# Interface changes in a minibinder against a Paracoccaceae acyltransferase

## The starting design

The starting design was a 72-residue minibinder that laid two helices against a putative acyltransferase from Paracoccaceae with an acyl-CoA N-acyltransferase domain. All structures and effects on binding described here were computed, not measured.

Target sequence: MSDPDLHVVEQIDGAKGRYTIRTGEGAAEMTFSIASPVLRIVDHTQVPRSLQGRGVGRALFRHLVTQARAEGFRVVPLCPFVSAQLSRHIEDADLFQI

Starting binder sequence: SNFIKMFLKAFKDPVKQVAKEDFPVEDLERMYEWFQLAYKKYKEEGLLSEEDIKEFEELLERFKKILEEKRN

This is the structural model for those sequences.
Amino acid sequence: MSDPDLHVVEQIDGAKGRYTIRTGEGAAEMTFSIASPVLRIVDHTQVPRSLQGRGVGRALFRHLVTQARAEGFRVVPLCPFVSAQLSRHIEDADLFQI
Amino acid sequence: SNFIKMFLKAFKDPVKQVAKEDFPVEDLERMYEWFQLAYKKYKEEGLLSEEDIKEFEELLERFKKILEEKRN
Repeated sequence: MSDPDLHVVEQIDGAKGRYTIRTGEGAAEMTFSIASPVLRIVDHTQVPRSLQGRGVGRALFRHLVTQARAEGFRVVPLCPFVSAQLSRHIEDADLFQI
Repeated sequence: SNFIKMFLKAFKDPVKQVAKEDFPVEDLERMYEWFQLAYKKYKEEGLLSEEDIKEFEELLERFKKILEEKRN
């Protein structure tokens, strides 16, 4: 299900980065640390109440997976949302590192 | 050990988030099990200094206490 308001913007500053979805009702974000060129630690996902129920968190997760496959990095899933998505999406398990 | 330091720094965020937000208990249980597996693995691989072990165990204990409070 696509929603034109679910456009993801990536920002990287040094070893820190974020994926953001901005709408007229607020912004959601997922933050990560770049531990190496092939490893990112995802530590926080925030979806404000105004954006809940619109698939915004799932869109952030899908973007993370897409970028990991395209850029060849794996993910350490430290935030509760990403951890929960992994348990529900076994097809993406190869991207996640303990 | 740069990875372990980044991991432990990042681990503080999920501990804060689960204390403040309402997540299904079963998701937190799986997450706690995952953190315990990570601890065992990194310790067995010799990646954790004595200071890292102390910090990791403190974060695990804080997460466990939050999980126990949500089970009640």

The binder's first helix ran across the target's strands. Its Phe3 rested on target Leu39, Ile41 and Val76, its Phe7 and Pro14 met the target's loop residue Leu78, and its Gln17 hydrogen-bonded to the backbone of target Thr45. Binder Val18 and Phe23 covered target Pro80. From the second helix, Met31 lay against target Cys79, Pro80 and Ser83, while Trp34 reached target Pro77, Leu78 and Ile98.

## The first helix and the surface around target Leu78

The first mutant, Met6Tyr + Pro14Asp + Phe23Leu + Lys41Arg, was predicted to be very harmful. The original side chains had touched, respectively, target Ser33 and Ala35, Leu78, Pro80, and Ile98. No reliable binding mode emerged for the mutant. A carboxylate beside the nonpolar target Leu78 may have been costly, but the effects of the individual changes could not be separated.

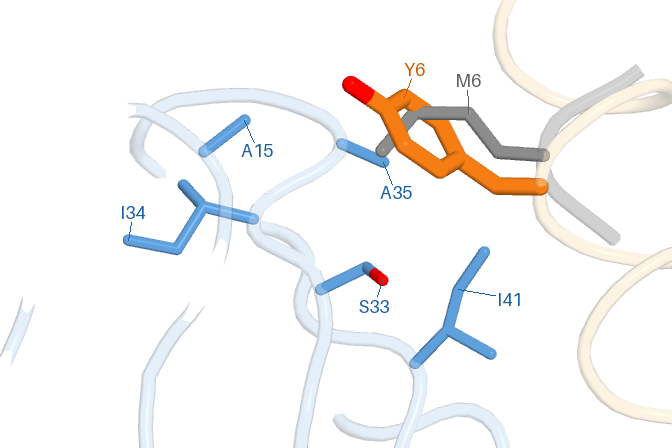
Met6Tyr overlaid on the earlier pose, with the old side chain in gray, the new in orange, and target residues including Ser33 and Ala35 in blue. Throughout, dashed lines are the polar contacts of just the one model drawn; the text follows the consensus of the predictions, so the two can differ.

Phe11Leu was expected to enhance affinity greatly, and this mutant became the working design. Both phenylalanine and leucine only grazed target Leu78, so direct contacts did not explain the gain. The smaller hydrophobic side chain may have let the binder's helices settle more favorably against the target.

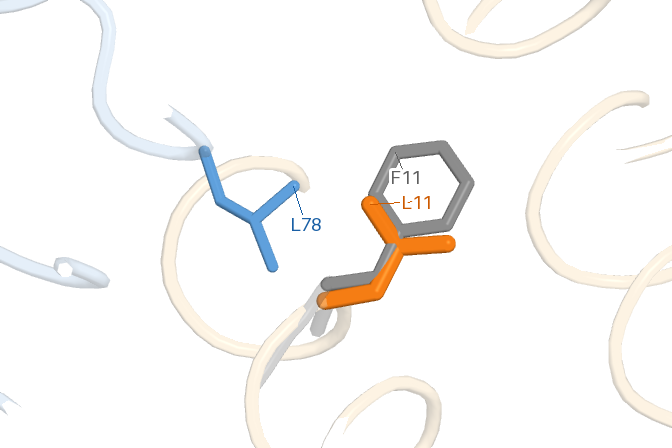
Phe11Leu beside target Leu78.

Phe7Met, made on this new background, was expected to reduce affinity sharply. The ring had lain across target Val76 and Leu78, and with methionine the binder could not be placed with confidence. A flexible chain was probably a poor substitute for a broad, rigid face on this hydrophobic patch.

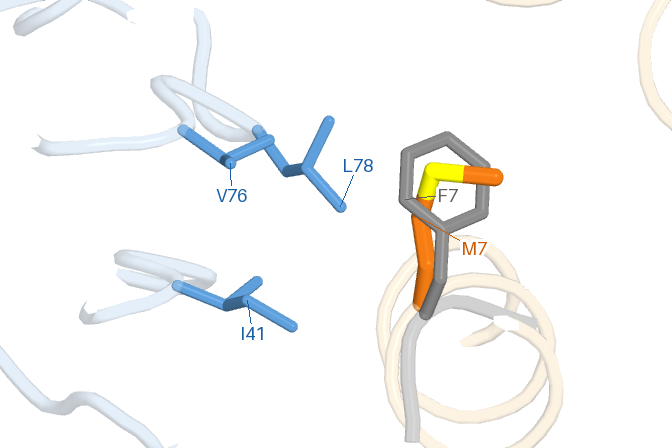
Phe7Met with target Ile41, Val76 and Leu78.

Pro14Thr was predicted to be strongly harmful. Proline had pressed its compact ring against target Leu78, whereas the threonine mutant gave no dependable complex. A branched side chain bearing a hydroxyl may have suited that nonpolar contact poorly.

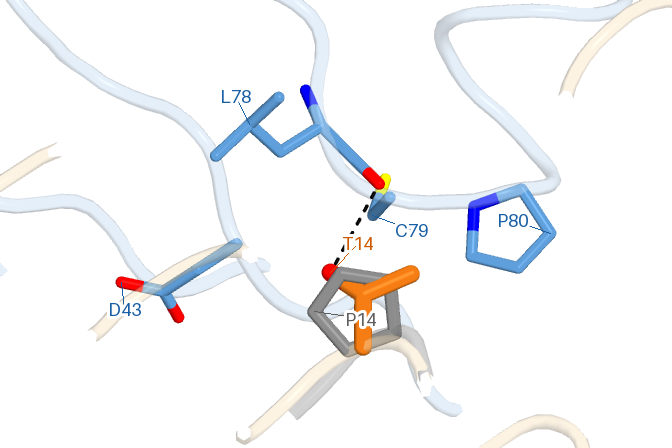
Pro14Thr near target Asp43, Leu78 and Pro80.

For Phe3Met + Tyr42Met, the prediction was a large loss of affinity. The changes removed one aromatic ring from target Leu39, Ile41 and Val76 and another from target Ile98. The binder's position became uncertain, and either loss could have been responsible.

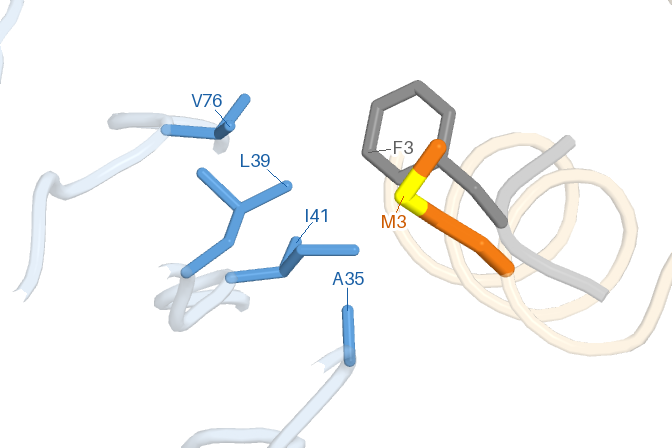
Phe3Met with target Leu39, Ile41 and Val76.

Leu11Gln + Asp13Ala was predicted to do considerable harm. Binder Asp13 had sat near the like charge of target Asp43, so removing it might have eased a repulsion, but no convincing complex was obtained. Any such relief may have been outweighed by making position 11 polar at the edge of target Leu78.

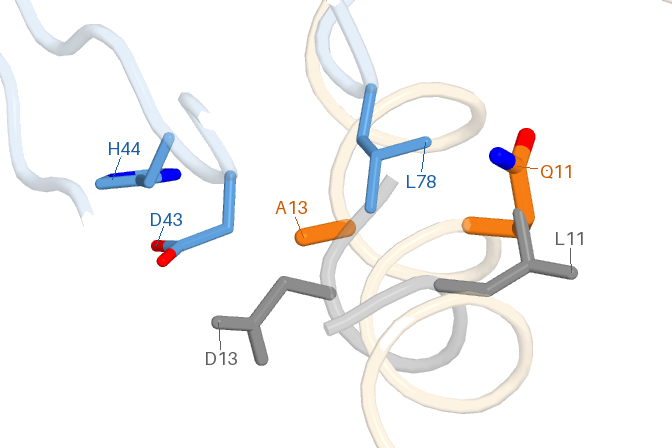
Leu11Gln and Asp13Ala near target Asp43, His44 and Leu78.

Pro14Ala alone was expected to weaken binding severely. As with threonine, replacing the ring that met target Leu78 left the binding mode unresolved. Being small and nonpolar was apparently not enough at this position, at least among these neighboring residues.

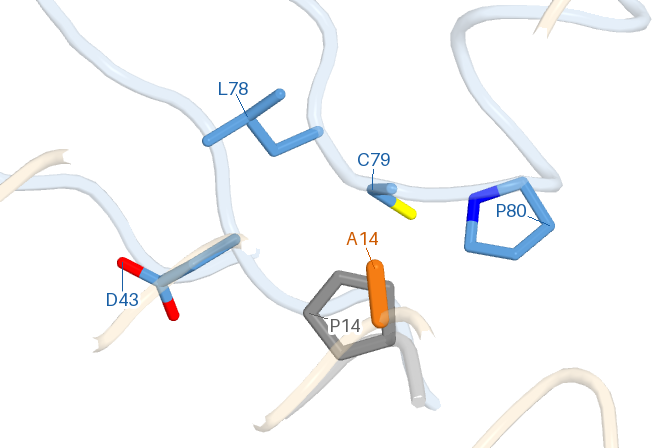
Pro14Ala with target Asp43, Leu78, Cys79 and Pro80.

Ala10Leu was predicted to be highly harmful. Alanine had rested on target Asp43, while leucine lay against target Ile41. Farther along the helix, binder Gln17 left target Pro80 and hydrogen-bonded to target His44, and binder Leu28 came onto that proline. Although leucine and isoleucine are well matched chemically, the added bulk seems to have shifted the binder.

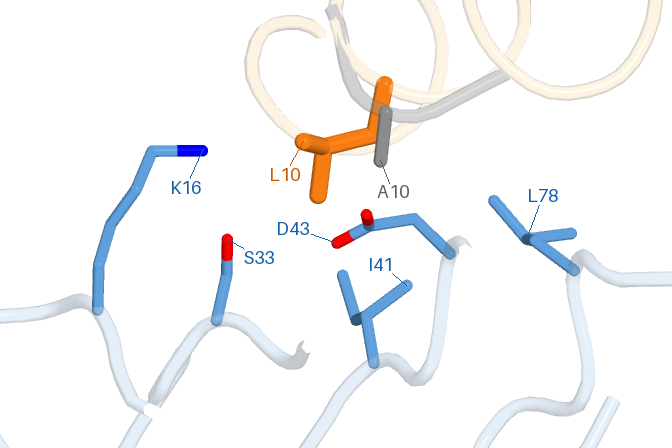
Ala10Leu among target Ser33, Ile41, Asp43 and Leu78.

## Both helices and the surface from target Val76 to Ile98

Pro14Leu + Trp34Phe was expected to reduce affinity greatly. Position 14 moved from target Leu78 to Pro80, and the bond from binder Gln17 to the backbone of target Thr45 disappeared. In the working design, Trp34 had spanned target Val76, Pro77, Leu78, Gln97 and Ile98, and phenylalanine gave up Val76 and Gln97 from that set. With both sites disturbed, the harm could not be assigned to either.

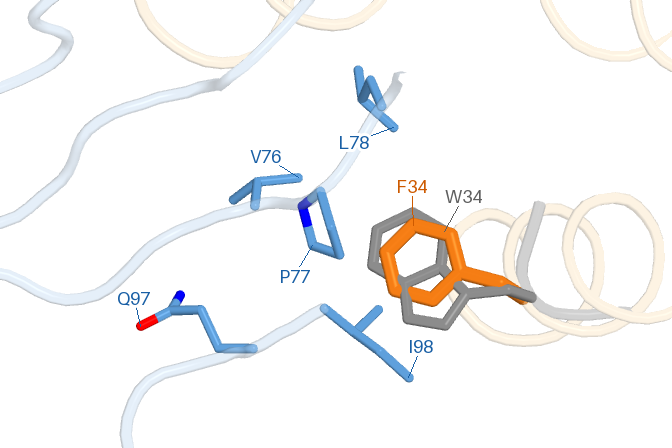
Trp34Phe against target Val76, Pro77, Leu78, Gln97 and Ile98.

Phe3Tyr + Phe23Tyr + Arg30Leu + Trp34Asn was predicted to be harmful. Binder Tyr3 kept target Leu39 but exchanged Ile41 and Val76 for Gln97. Binder Tyr23 stayed on target Pro80, and Leu30 added target Ala84 to the existing Ser87 contact. Asn34 abandoned the tryptophan's broad patch to hydrogen-bond with target Ser83, while binder Gln17 lost its hold on target Thr45 and Pro80. The new polar bonds probably did not repay the lost hydrophobic packing.

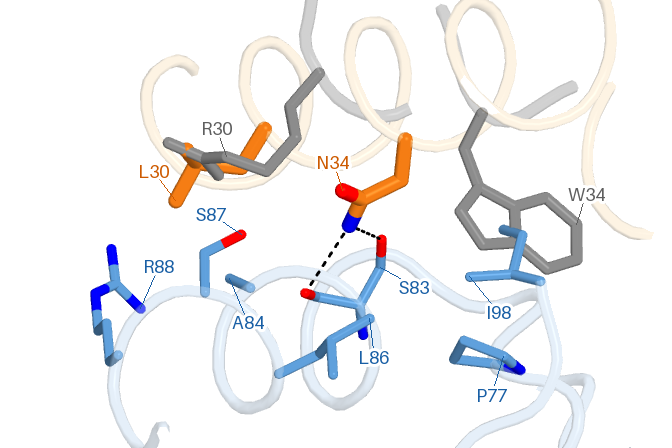
Trp34Asn and Arg30Leu near target Pro77, Ser83, Ala84 and Ser87.

With Phe7Tyr + Ala10Leu + Asp13Thr + Tyr42Trp, predicted affinity fell steeply. The original residues had faced target Val76, Leu78, Asp43 and Ile98, but their replacements could not be located reliably. The set included Ala10Leu, already unfavorable alone, and the enlarged aromatic side chains may have added to the crowding.

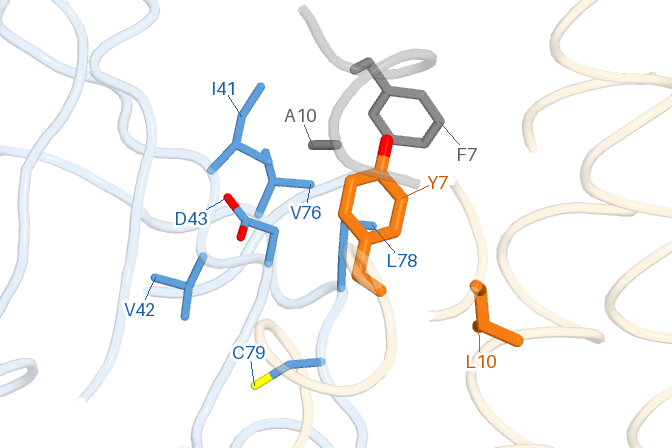
Phe7Tyr and Ala10Leu overlaid on the earlier pose, near target Ile41, Asp43, Val76 and Leu78.

Phe7Ile + Met31Asp was predicted to be very harmful. Binder Phe7 had covered target Val76 and Leu78, and Met31 had covered target Pro80 and Ser83. The mutant had no well-defined placement. Loss of the ring and the cost of burying a charge were both plausible causes.

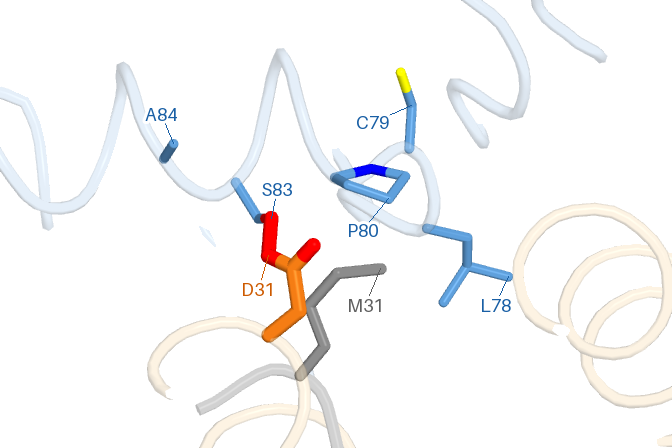
Met31Asp beside target Cys79, Pro80 and Ser83.

Arg30Glu was expected to reduce affinity. Arginine had leaned on Ser87 in a target helix, which the shorter glutamate scarcely reached, although binder Met31 gained contact with target Cys79. Either the reduced reach or the reversed charge could have mattered.

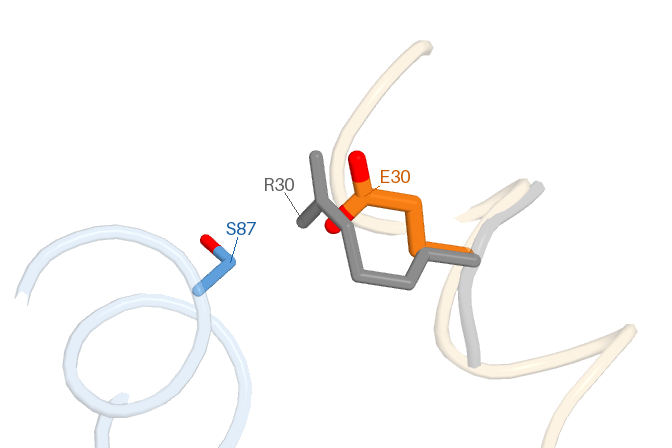
Arg30Glu opposite target Ser87.

Lys9Asp + Trp34Phe was predicted to be very helpful, and both changes entered the working design. Binder Phe34 retained target Val76, Pro77, Gln97 and Ile98, losing only Leu78, so the smaller ring covered most of the patch. Neither residue at position 9 made a lasting target contact. However, binder Lys9 had lain near target Lys16 in the starting design, and aspartate may have improved the local charge balance. Neither change was tested alone, but the result suggested that Pro14Leu had been the liability in the earlier pairing with Trp34Phe.

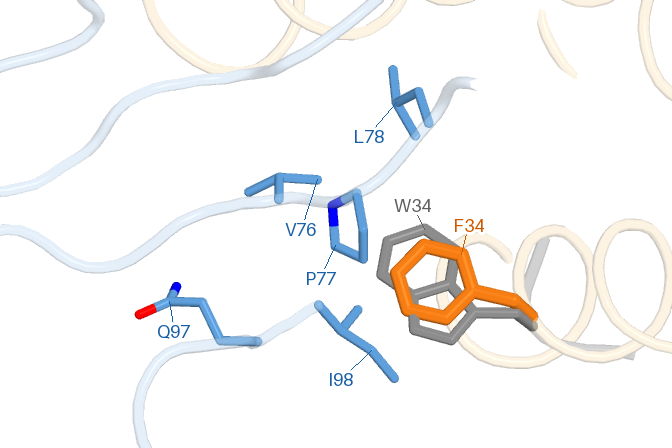
Trp34Phe with target Val76, Pro77, Leu78, Gln97 and Ile98.

## The target's His44 strand and Pro80 loop

Pro14Ala, repeated in the updated working design, was expected to lower affinity greatly. Where proline had sat firmly on target Leu78, alanine only brushed that residue and target Asp43. Binder Gln17 also slipped from target Pro80 toward His44, suggesting that the disturbance spread along the helix.

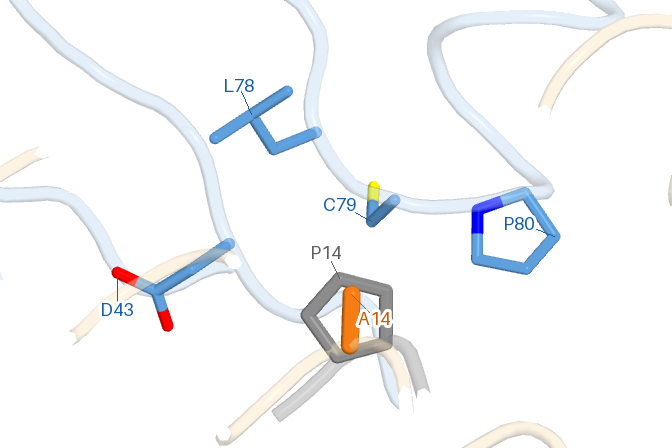
Pro14Ala near target Asp43, Leu78 and Pro80.

Met31Phe + Ala38Val was predicted to be markedly harmful. Position 31 extended its reach from target Pro80 to include Leu78, Cys79 and Ser83, and valine closed the gap to target Ile98. Elsewhere, binder Gln17 lost target Pro80 and binder Phe34 lost target Gln97. The larger side chains may have gained local packing at the expense of the overall fit.

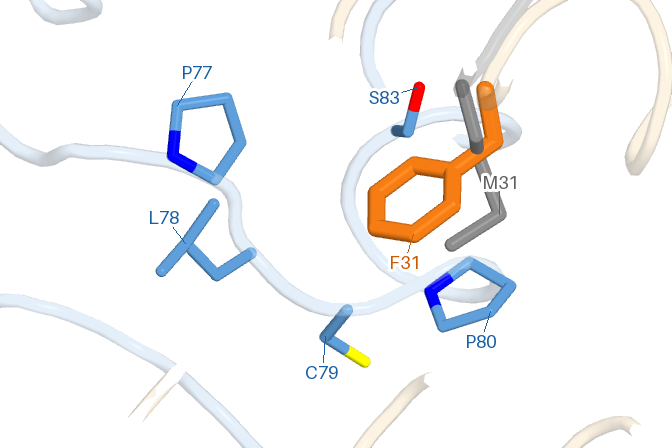
Met31Phe against target Leu78, Cys79, Pro80 and Ser83.

Pro14Ala + Gln17Ser + Glu21Gln + Met31Gln was expected to enhance affinity, and the whole set was carried forward. Binder Ala14 now sat against target Asp43 and Leu78. Ser17 gave up the glutamine's contacts with target Thr45 and Pro80 and hydrogen-bonded to target His44. In the binder's loop, where Glu21 had lacked a stable partner, Gln21 took over the backbone bond to target Thr45 and touched Gln46 beside it.

Binder Gln31 kept the methionine's contact with target Pro80, added Leu78 and Cys79, and hydrogen-bonded to the target's Pro77 backbone and Ser83. A neutral amide can both donate and accept hydrogen bonds, which plausibly suited this partly polar site. Since Pro14Ala alone had been unfavorable, its companions apparently compensated for it or reseated the helix to accommodate it.

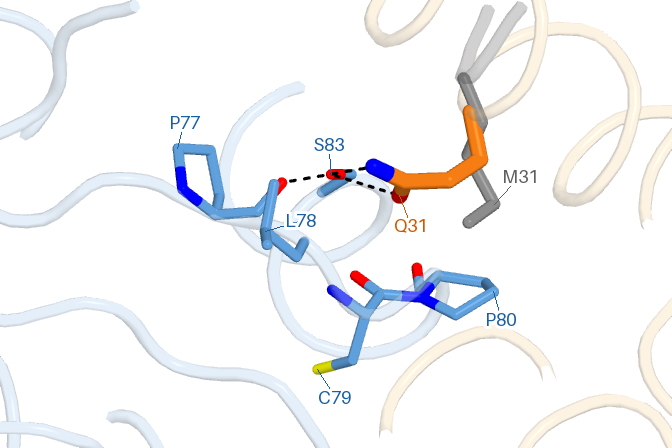
Met31Gln with target Pro77, Leu78, Cys79, Pro80 and Ser83.

Leu11Phe + Ala14Val + Gln21Glu + Ala38Val was predicted to be strongly harmful. Positions 11 and 14 kept their target partners, and Val38 again closed on target Ile98. Binder Glu21, however, left target Thr45 and Gln46 to bond with His44, which lost its bond to binder Ser17. Disruption of this polar network and reversal of the helpful Phe11Leu change may both have contributed.

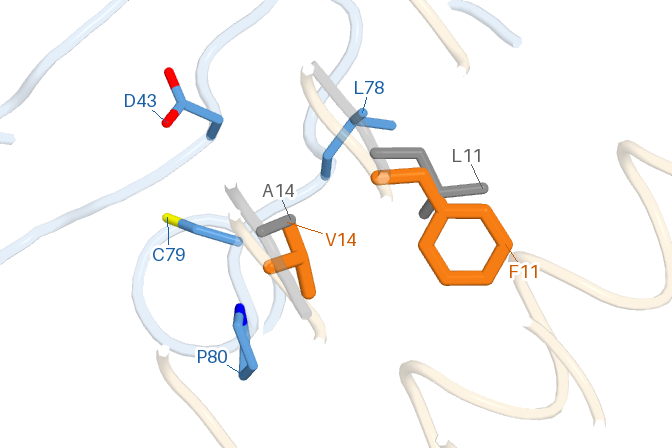
Ala14Val and Leu11Phe near target Asp43, Leu78 and Pro80.

## The interface as a whole

The best design carried Lys9Asp + Phe11Leu + Pro14Ala + Gln17Ser + Glu21Gln + Met31Gln + Trp34Phe. Its interface was modelled with confidence, and it was predicted to bind far better than the starting design.

Final binder sequence: SNFIKMFLDALKDAVKSVAKQDFPVEDLERQYEFFQLAYKKYKEEGLLSEEDIKEFEELLERFKKILEEKRN

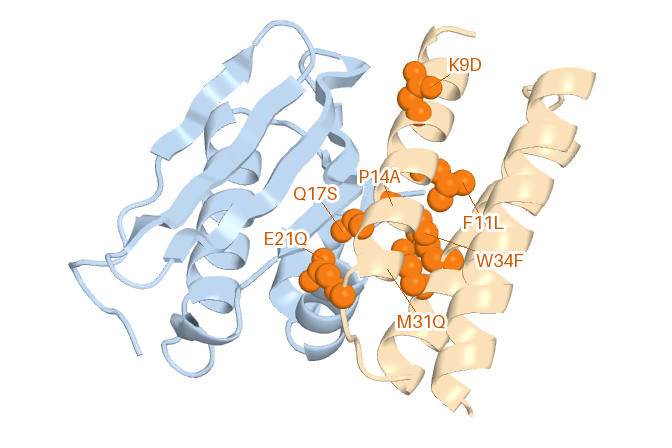
The final complex, with the target in pale blue, the binder in pale orange, and side chains that differ from the start as orange spheres.

The predictions favored a close hydrophobic fit over the target's Val76 to Pro80 stretch and the neighboring Leu39 and Ile98. The binder supplied it with phenylalanines at positions 3, 7, 23, 34 and 35, supported by Val18 and Tyr42. Single changes supported phenylalanine at position 7, a small residue at 10, leucine over phenylalanine at 11, and arginine over glutamate at 30. Phenylalanine at 34 was favored in company with aspartate at 9.

Around this core, the predictions favored neutral hydrogen-bonding side chains, introduced as a set: binder Ser17 for target His44, Gln21 for the target's Thr45 backbone, and Gln31 for its Pro77 backbone and Ser83. Position 14 preferred proline, with alanine accepted only alongside that set. The predictions disfavored extra bulk at positions 10 and 14 and, on evidence from combined changes only, a charge or aromatic ring at 31, a small polar residue at 34, and valine at 38.